# Tuning a nanobody against a Parabacteroides protein

The target is a maltose/galactoside acetyltransferase domain-containing protein from Parabacteroides, possibly just one domain of it.

Target sequence: MKEINNYQRFLSGEYCNYLDAEVLEMIVKTQKCLSVLNDITTTEKERKEILSKMLGSIGIHSSIGYNFTCQCGKHIFIGEKTIINNNCTMMDENHIHIGDRVRLLAKKHKNTRPYIECKKGVNLIND

Starting nanobody: EVQLVESGGGLVQAGGSLRLSCVASGITLRNNVLAWYRQPPGNERDWVATILLDETAYADSVKGRFTVSRDNAKNTLYLQMNSLEPEDTATYYCWDRDNKIWGQGTLVTVSS

Co-folded model of the target and the binder:
Amino acid sequence: MKEINNYQRFLSGEYCNYLDAEVLEMIVKTQKCLSVLNDITTTEKERKEILSKMLGSIGIHSSIGYNFTCQCGKHIFIGEKTIINNNCTMMDENHIHIGDRVRLLAKKHKNTRPYIECKKGVNLIND
Amino acid sequence: EVQLVESGGGLVQAGGSLRLSCVASGITLRNNVLAWYRQPPGNERDWVATILLDETAYADSVKGRFTVSRDNAKNTLYLQMNSLEPEDTATYYCWDRDNKIWGQGTLVTVSS
Repeated sequence: MKEINNYQRFLSGEYCNYLDAEVLEMIVKTQKCLSVLNDITTTEKERKEILSKMLGSIGIHSSIGYNFTCQCGKHIFIGEKTIINNNCTMMDENHIHIGDRVRLLAKKHKNTRPYIECKKGVNLIND
Repeated sequence: EVQLVESGGGLVQAGGSLRLSCVASGITLRNNVLAWYRQPPGNERDWVATILLDETAYADSVKGRFTVSRDNAKNTLYLQMNSLEPEDTATYYCWDRDNKIWGQGTLVTVSS
């Protein structure tokens, strides 16, 4: 299922051409999805559908808070009953796997927010 | 003057079809995130469908029956509604998220 091209180099963190149409189109689509997700007028029904279109996968009863940002979206895979708090940033150049029942919570310290940068893949599991 | 004007509503029997149009003036719809909402009598507005570049998303209650599309040359958003049911009776509104503008609404009544 893997194709060796500029997109595959992007996934691996190797040198790639960010002006390539495939990479650019994915990023632009994700920016539009994020604008919907972070708009206060968007209903929860719409947010849920847009999340499932933007992300690689998201399991049942999982939620992502407001002011979420990511680079690709499609490289993020979230299990069931997982809570991603507000203001989370996920730089998913490579795959980010978050398992079931994970709680990514910002502590009450000022300006602390969840941040995940992935150049080699990330797996977060809470069982 | 910037506005969205819906049309195409009316009375239709259950099982029938309607196509709604939303024409923009004073703004362009190209590349904007656009949506259809509906307000059943006595209820709050409820999300129906969203079009975002080449992606579409639908509420579960209308999946497989409704299709959202746009024609950039006519600056128009469409909602094709098939297999209509009495529960689809509502005033339908278009929403341009980028410009934060609602249309005035068009009434759809589905008789049983």

The site runs from a helical stretch of the target (V28 to V36), through a loop bearing D39 and T42, to another helix (K45 to K53). Charged side chains surround the nonpolar V36 and I50. The nanobody meets this surface with its three CDR loops and part of its framework. Numbering is sequential along each chain and follows no antibody scheme.

All structures and binding effects here are predicted by computation, and none is measured. Each mutant is compared with the parent sequence, meaning the best design so far.

## CDR1 and CDR3

Q: What does V33I do in the nanobody's CDR1?

A: This mutant is predicted to bind far worse, so the parent sequence stays. V33 rests against target K32 and V36, whereas the isoleucine version yields no reliable model of the complex. Isoleucine adds just one carbon, and the contacts do not explain so large an effect.

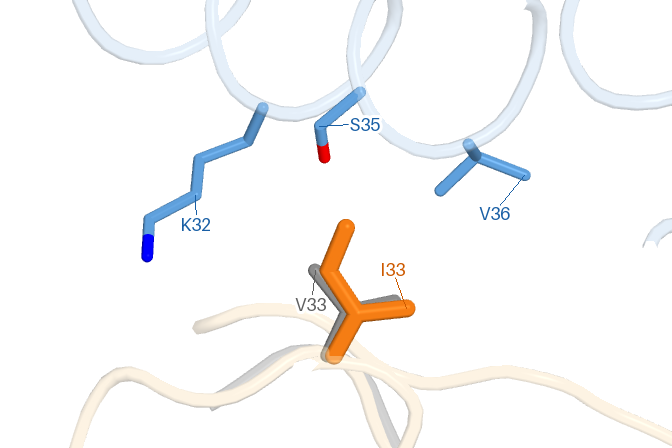
V33I laid onto the parent's pose near target K32, S35 and V36, with the old side chain gray, the new one orange and target residues blue. Here and below, any dashes link polar atoms that lie close in one sampled model; only those that persist from model to model count as bonds in the text.

Q: How does R97M, in CDR3, compare?

A: It is expected to reduce affinity sharply and is dropped. R97 lies against target V36, forms salt bridges with D39 and E46, and hydrogen-bonds to T41 and T42. Methionine is long but has no charge or hydrogen-bond donors, which may be why the mutant cannot be placed with confidence.

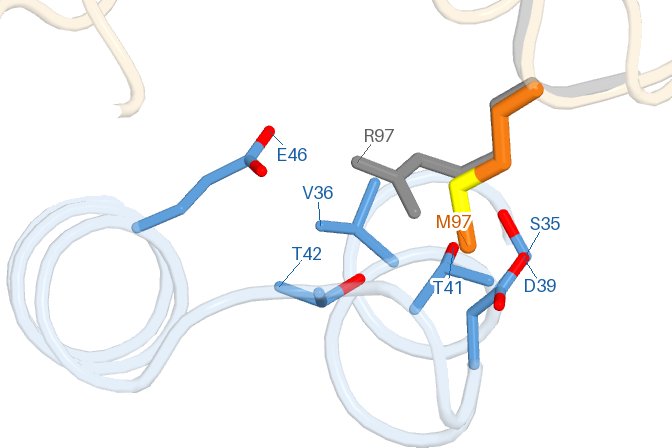
R97M overlaid on the parent's pose, beside target V36, D39, T41, T42 and E46.

## The helical face from K32 to K53

Q: What happens with A57V in CDR2?

A: The mutant is predicted to bind more tightly and becomes the parent sequence. Alanine only grazes target E49, I50 and K53, while valine settles against E49 and K53. Even charged side chains have nonpolar stems, and covering these probably helps. The gain comes despite lost hydrogen bonds from nanobody Y37 to target E46 and from the nanobody's T56 backbone to K53.

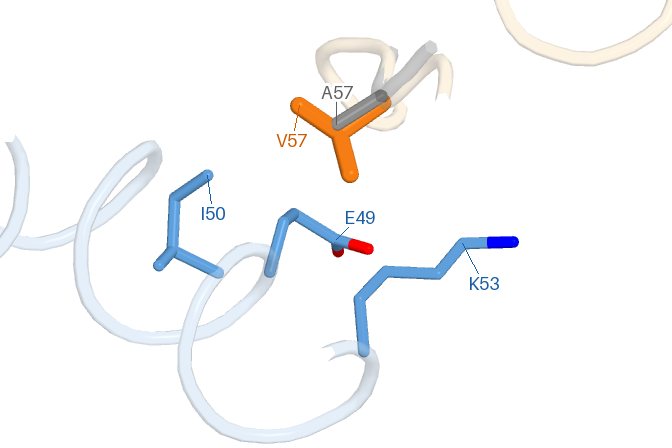
A57V with target E49, I50 and K53.

Q: And V33W, back in CDR1?

A: Tryptophan is expected to hurt badly, and valine is retained. V33 touches target V36 in the parent, but no credible pose emerges for the mutant. The bulky double ring may not fit against this helix.

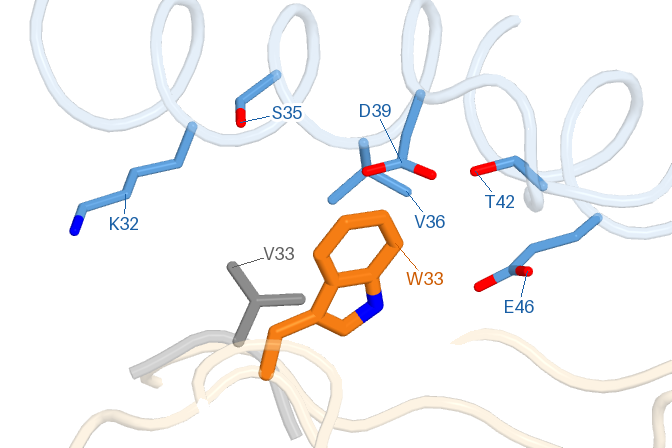
V33W among target K32, V36, D39 and E46.

Q: What about T50R in CDR2?

A: It is predicted to bind much more weakly and is discarded. Nanobody T50 hydrogen-bonds to target E46. Arginine could in principle pair with that glutamate, yet the mutant has no trustworthy pose. A complementary charge is perhaps of little use when the side chain is too long for the space.

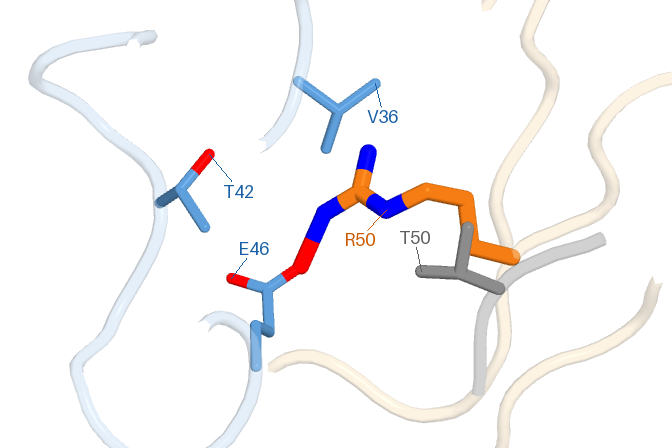
T50R near target V36, T42 and E46.

Q: How does the nanobody respond to V57H?

A: This mutation is expected to reduce affinity, so V57 remains. Histidine reaches target I50 as well as valine's partners, E49 and K53. Elsewhere, nanobody Y37 regains its hydrogen bond to E46 and W95 meets target T41, but nanobody L53 leaves V28 and E55 loses a salt bridge to K53. A rigid, polar ring may suit this spot less well than an aliphatic side chain.

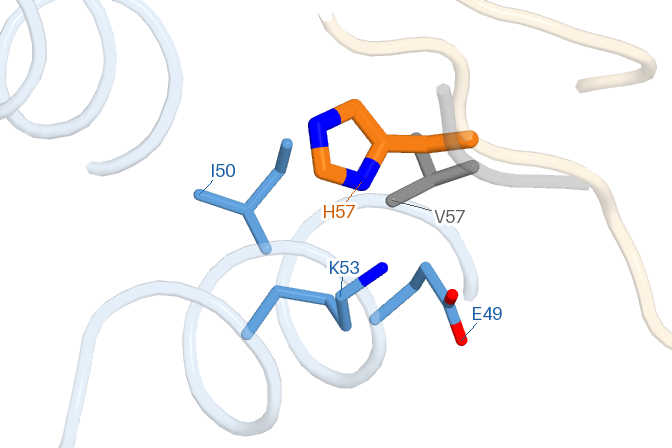
V57H beside target E49, I50 and K53.

## Along CDR2, with its neighboring loops

Q: What comes of swapping one isomer for another in L52I?

A: The swap is expected to enhance affinity and is carried forward. Both side chains contact target K32 and C33, while nanobody E55 shifts its packing from K29 to K53. Isoleucine branches closer to the backbone and might seat the loop differently, though the contacts alone do not establish a cause.

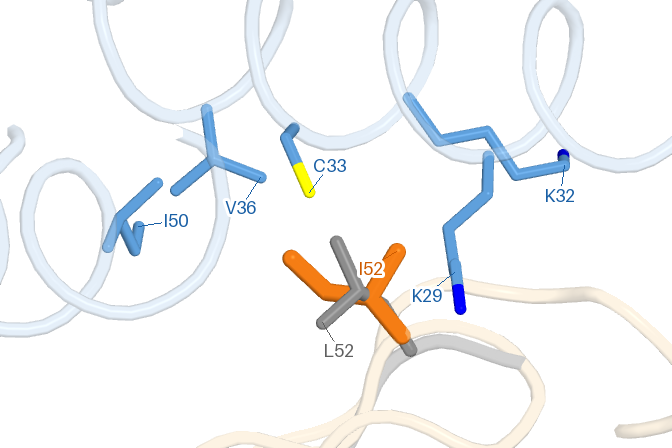
L52I with target K29, K32, C33, V36 and I50.

Q: What is the effect of Y58L?

A: Predicted binding is about the same, and the parent sequence stands. Tyrosine and leucine each make only glancing contact with target E49. Nanobody E55 moves back against K29, giving up its packing and salt bridge with K53, with no apparent net effect.

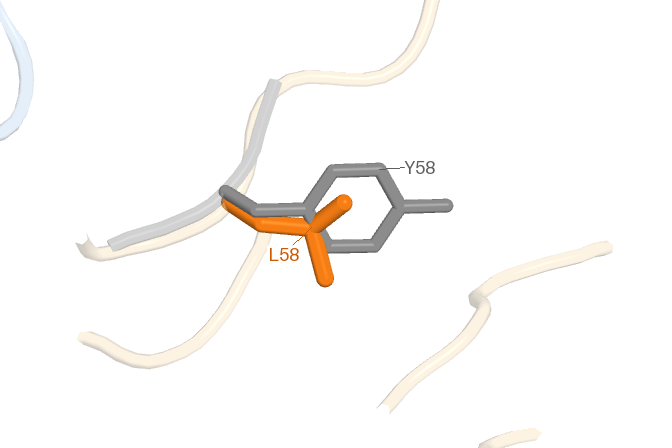
Y58L, with no target residue close enough to be drawn.

Q: What if V33I in CDR1 is combined with E55L in CDR2?

A: The double mutant is predicted to bind better, and both mutations enter the parent sequence. I33 touches target K32 as well as V36, valine's partner in the parent. L55 keeps the glutamate's packing against K53 but gives up its salt bridges to K29 and K53. The nanobody's T56 backbone recovers its hydrogen bond to K53, while R97 loses its salt bridge to E46.

Neither mutation can take the credit alone. V33I by itself fared very poorly in the starting design, so its effect seems to depend on the surrounding sequence, which now includes I52, L55 and V57.

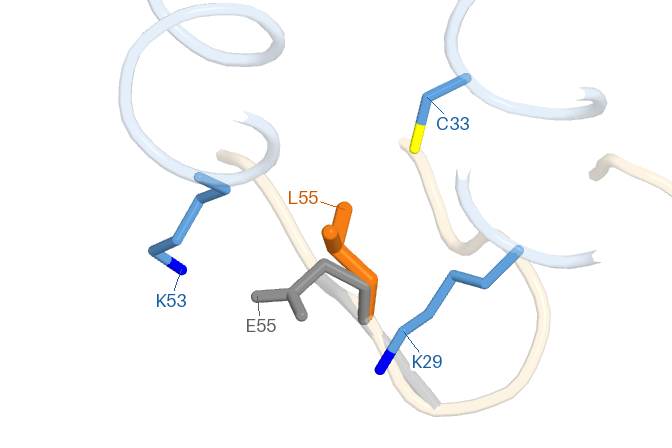
E55L near target K29, C33 and K53.

Q: How do L53M in CDR2 and R97Q in CDR3 fare together?

A: The pair is predicted to bind more weakly and is set aside. M53 extends leucine's contacts with target K29 and K32 to include E25 and V28. Q97 still touches V36 but lacks arginine's salt bridge to D39. Nanobody K100 pairs with D39 instead, and the T56 backbone bond to K53 disappears. Losing the charge at 97 is a plausible cause, in line with R97M, but this mutant cannot separate the two mutations.

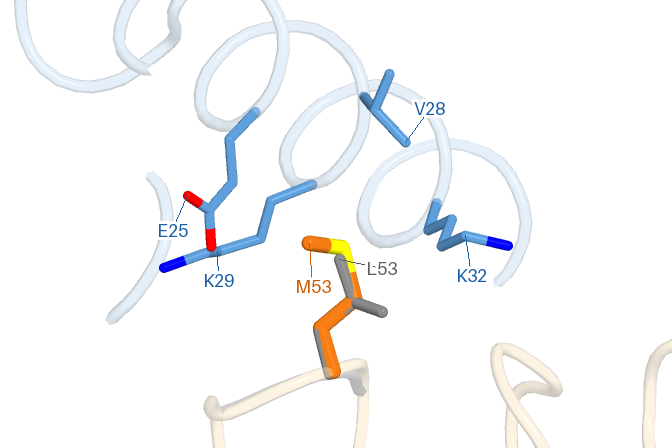
L53M alongside target E25, V28, K29 and K32.

Q: Where does L53E lead?

A: It is expected to leave affinity roughly unchanged, so leucine stays. Glutamate keeps the contacts with target K29 and K32 and adds a salt bridge to K32. A charged group must shed water to pair up, a cost that may cancel the benefit.

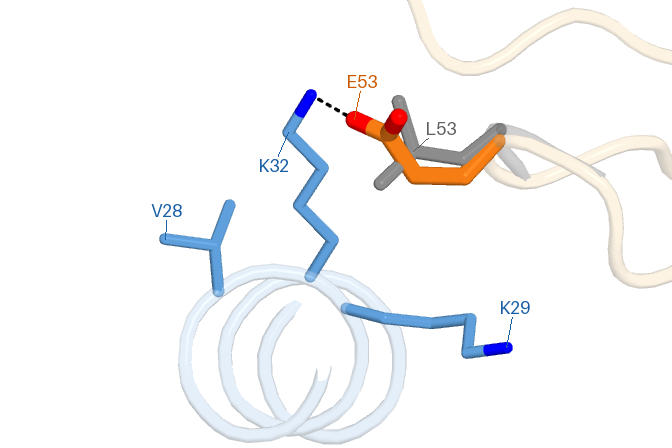
L53E with target V28, K29 and K32.

Q: What does V57M bring?

A: The mutant is predicted to bind about as well as the parent and is not adopted. In the current parent, valine already touches target E49, I50 and K53, and methionine does likewise. The patch appears to accept a longer, flexible nonpolar chain without rewarding it.

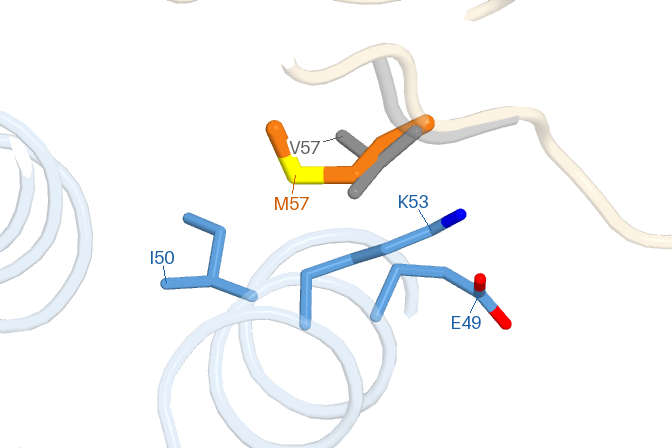
V57M against target E49, I50 and K53.

Q: Next door, what does T56I do?

A: Little change in affinity is expected, and T56 is kept. Its backbone hydrogen-bonds to target K53, whereas I56 merely brushes that lysine. The bond has come and gone in earlier mutants and seems dispensable.

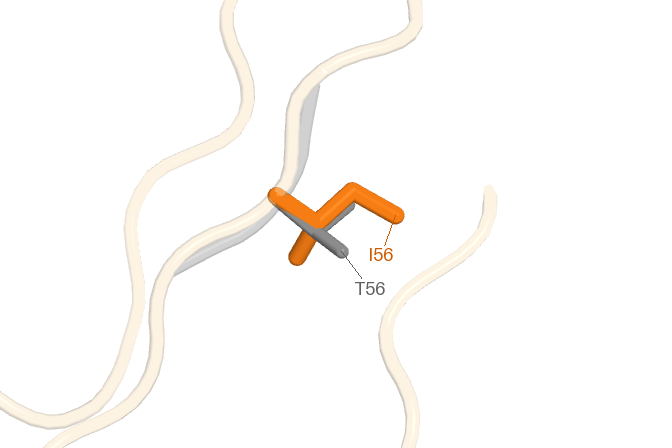
T56I, with no target residue near enough to show.

Q: How does V57D turn out?

A: It is predicted to bind far worse and is rejected. Valine lies against target E49, I50 and K53, but the aspartate mutant gives no dependable model. Although K53 offers a positive partner, the new negative charge would also sit by E49 and the nonpolar I50, which is probably costly.

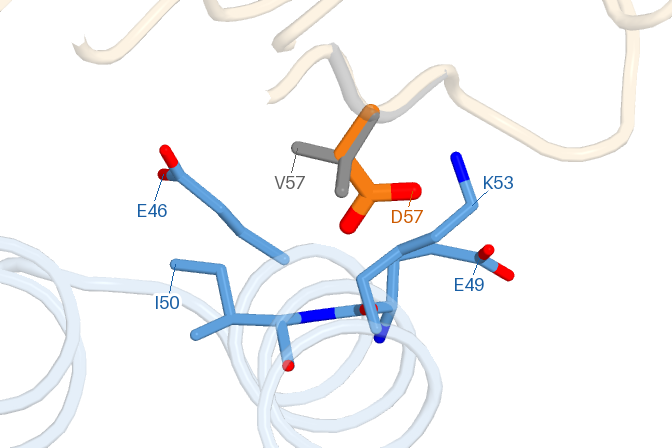
V57D superimposed on the parent's pose, near target E46, E49, I50 and K53.

## The loop tips and the rim

Q: What follows from D54G in CDR2 together with R97G in CDR3?

A: These mutations are expected to hurt severely, and neither is kept. In the parent, D54 forms a salt bridge with target K29, and R97 pairs with D39 while leaning on V36. The mutant has no convincing pose. Glycine removes both side chains and may loosen both loops, so the blame cannot be divided.

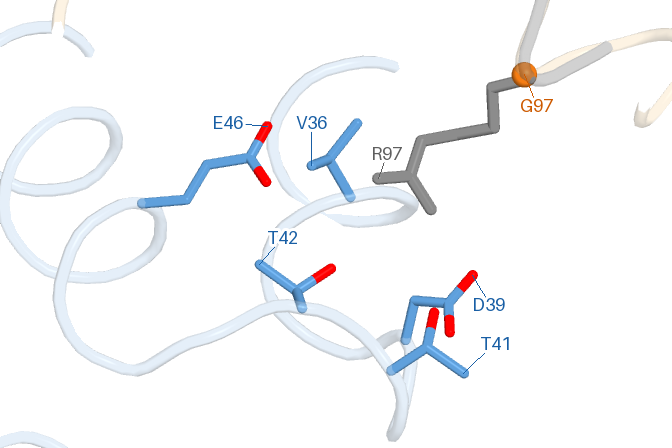
R97G laid onto the parent's pose, near target V36, D39, T41, T42 and E46.

Q: What about N31S in CDR1 with Y58D in CDR2?

A: Modelled binding hardly moves, and the parent sequence is unchanged. S31 preserves asparagine's hydrogen bond to target K32, understandably, since the bond uses the backbone. D58, like tyrosine, only skims E49, perhaps too distantly for their like charges to matter.

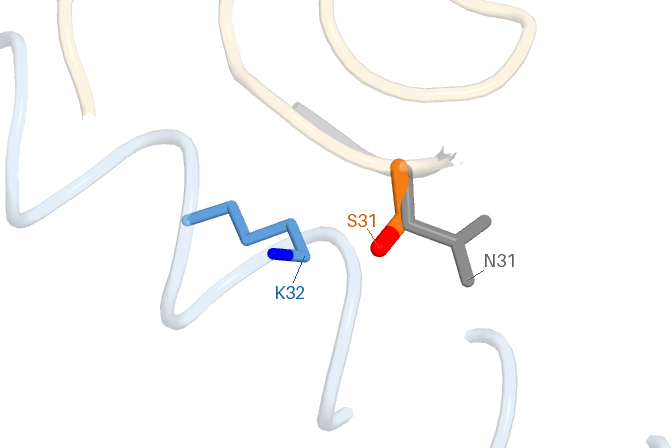
N31S beside target K32.

Q: And how does Y58I compare?

A: It is predicted to bind about equally well, so tyrosine stays. Isoleucine, like tyrosine, scarcely reaches target E49. With leucine and aspartate giving similar results, position 58 appears to lie outside the working interface.

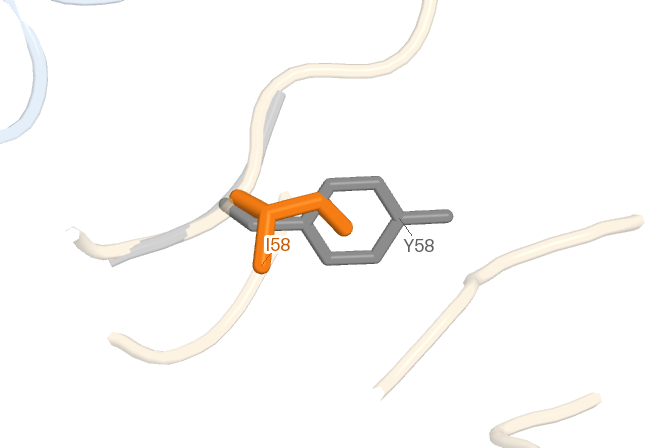
Y58I, with no target residue within drawing distance.

## The whole interface

The best design carries V33I, L52I, E55L and A57V. It is predicted to bind far better than the starting nanobody, and its interface is modelled with confidence.

Final nanobody: EVQLVESGGGLVQAGGSLRLSCVASGITLRNNILAWYRQPPGNERDWVATIILDLTVYADSVKGRFTVSRDNAKNTLYLQMNSLEPEDTATYYCWDRDNKIWGQGTLVTVSS

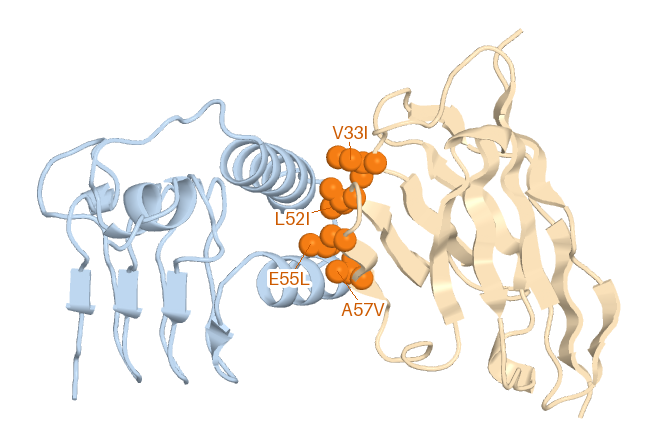
The final complex, with the target pale blue, the nanobody pale orange and side chains that differ from the start as orange spheres.

The predictions favor moderately sized aliphatic side chains against the target's helices. These are isoleucine at nanobody position 52 against K32 and C33, and valine or methionine at 57 against E49, I50 and K53. I33, against K32 and V36, and L55, against K53, are supported only as a pair, in a design that already has I52 and V57.

Polar contacts complete the modelled interface. Arginine is favored at 97, facing target D39 and V36, since every mutant lacking it fares worse, and the small T50 serves target E46. Nanobody D54, D46 and K63 pair with target K29, K45 and E49 respectively, and W47 lies along K45, E46 and E49, though none of these is tested alone. Nanobody positions 31, 53, 56 and 58 look more forgiving.

The predictions argue against tryptophan at 33, arginine at 50, histidine or aspartate at 57, and removing the charge at 97. Although this site is rich in charges, the modelled gains come with changes in nonpolar side chains, and an extra salt bridge does not by itself improve predicted binding.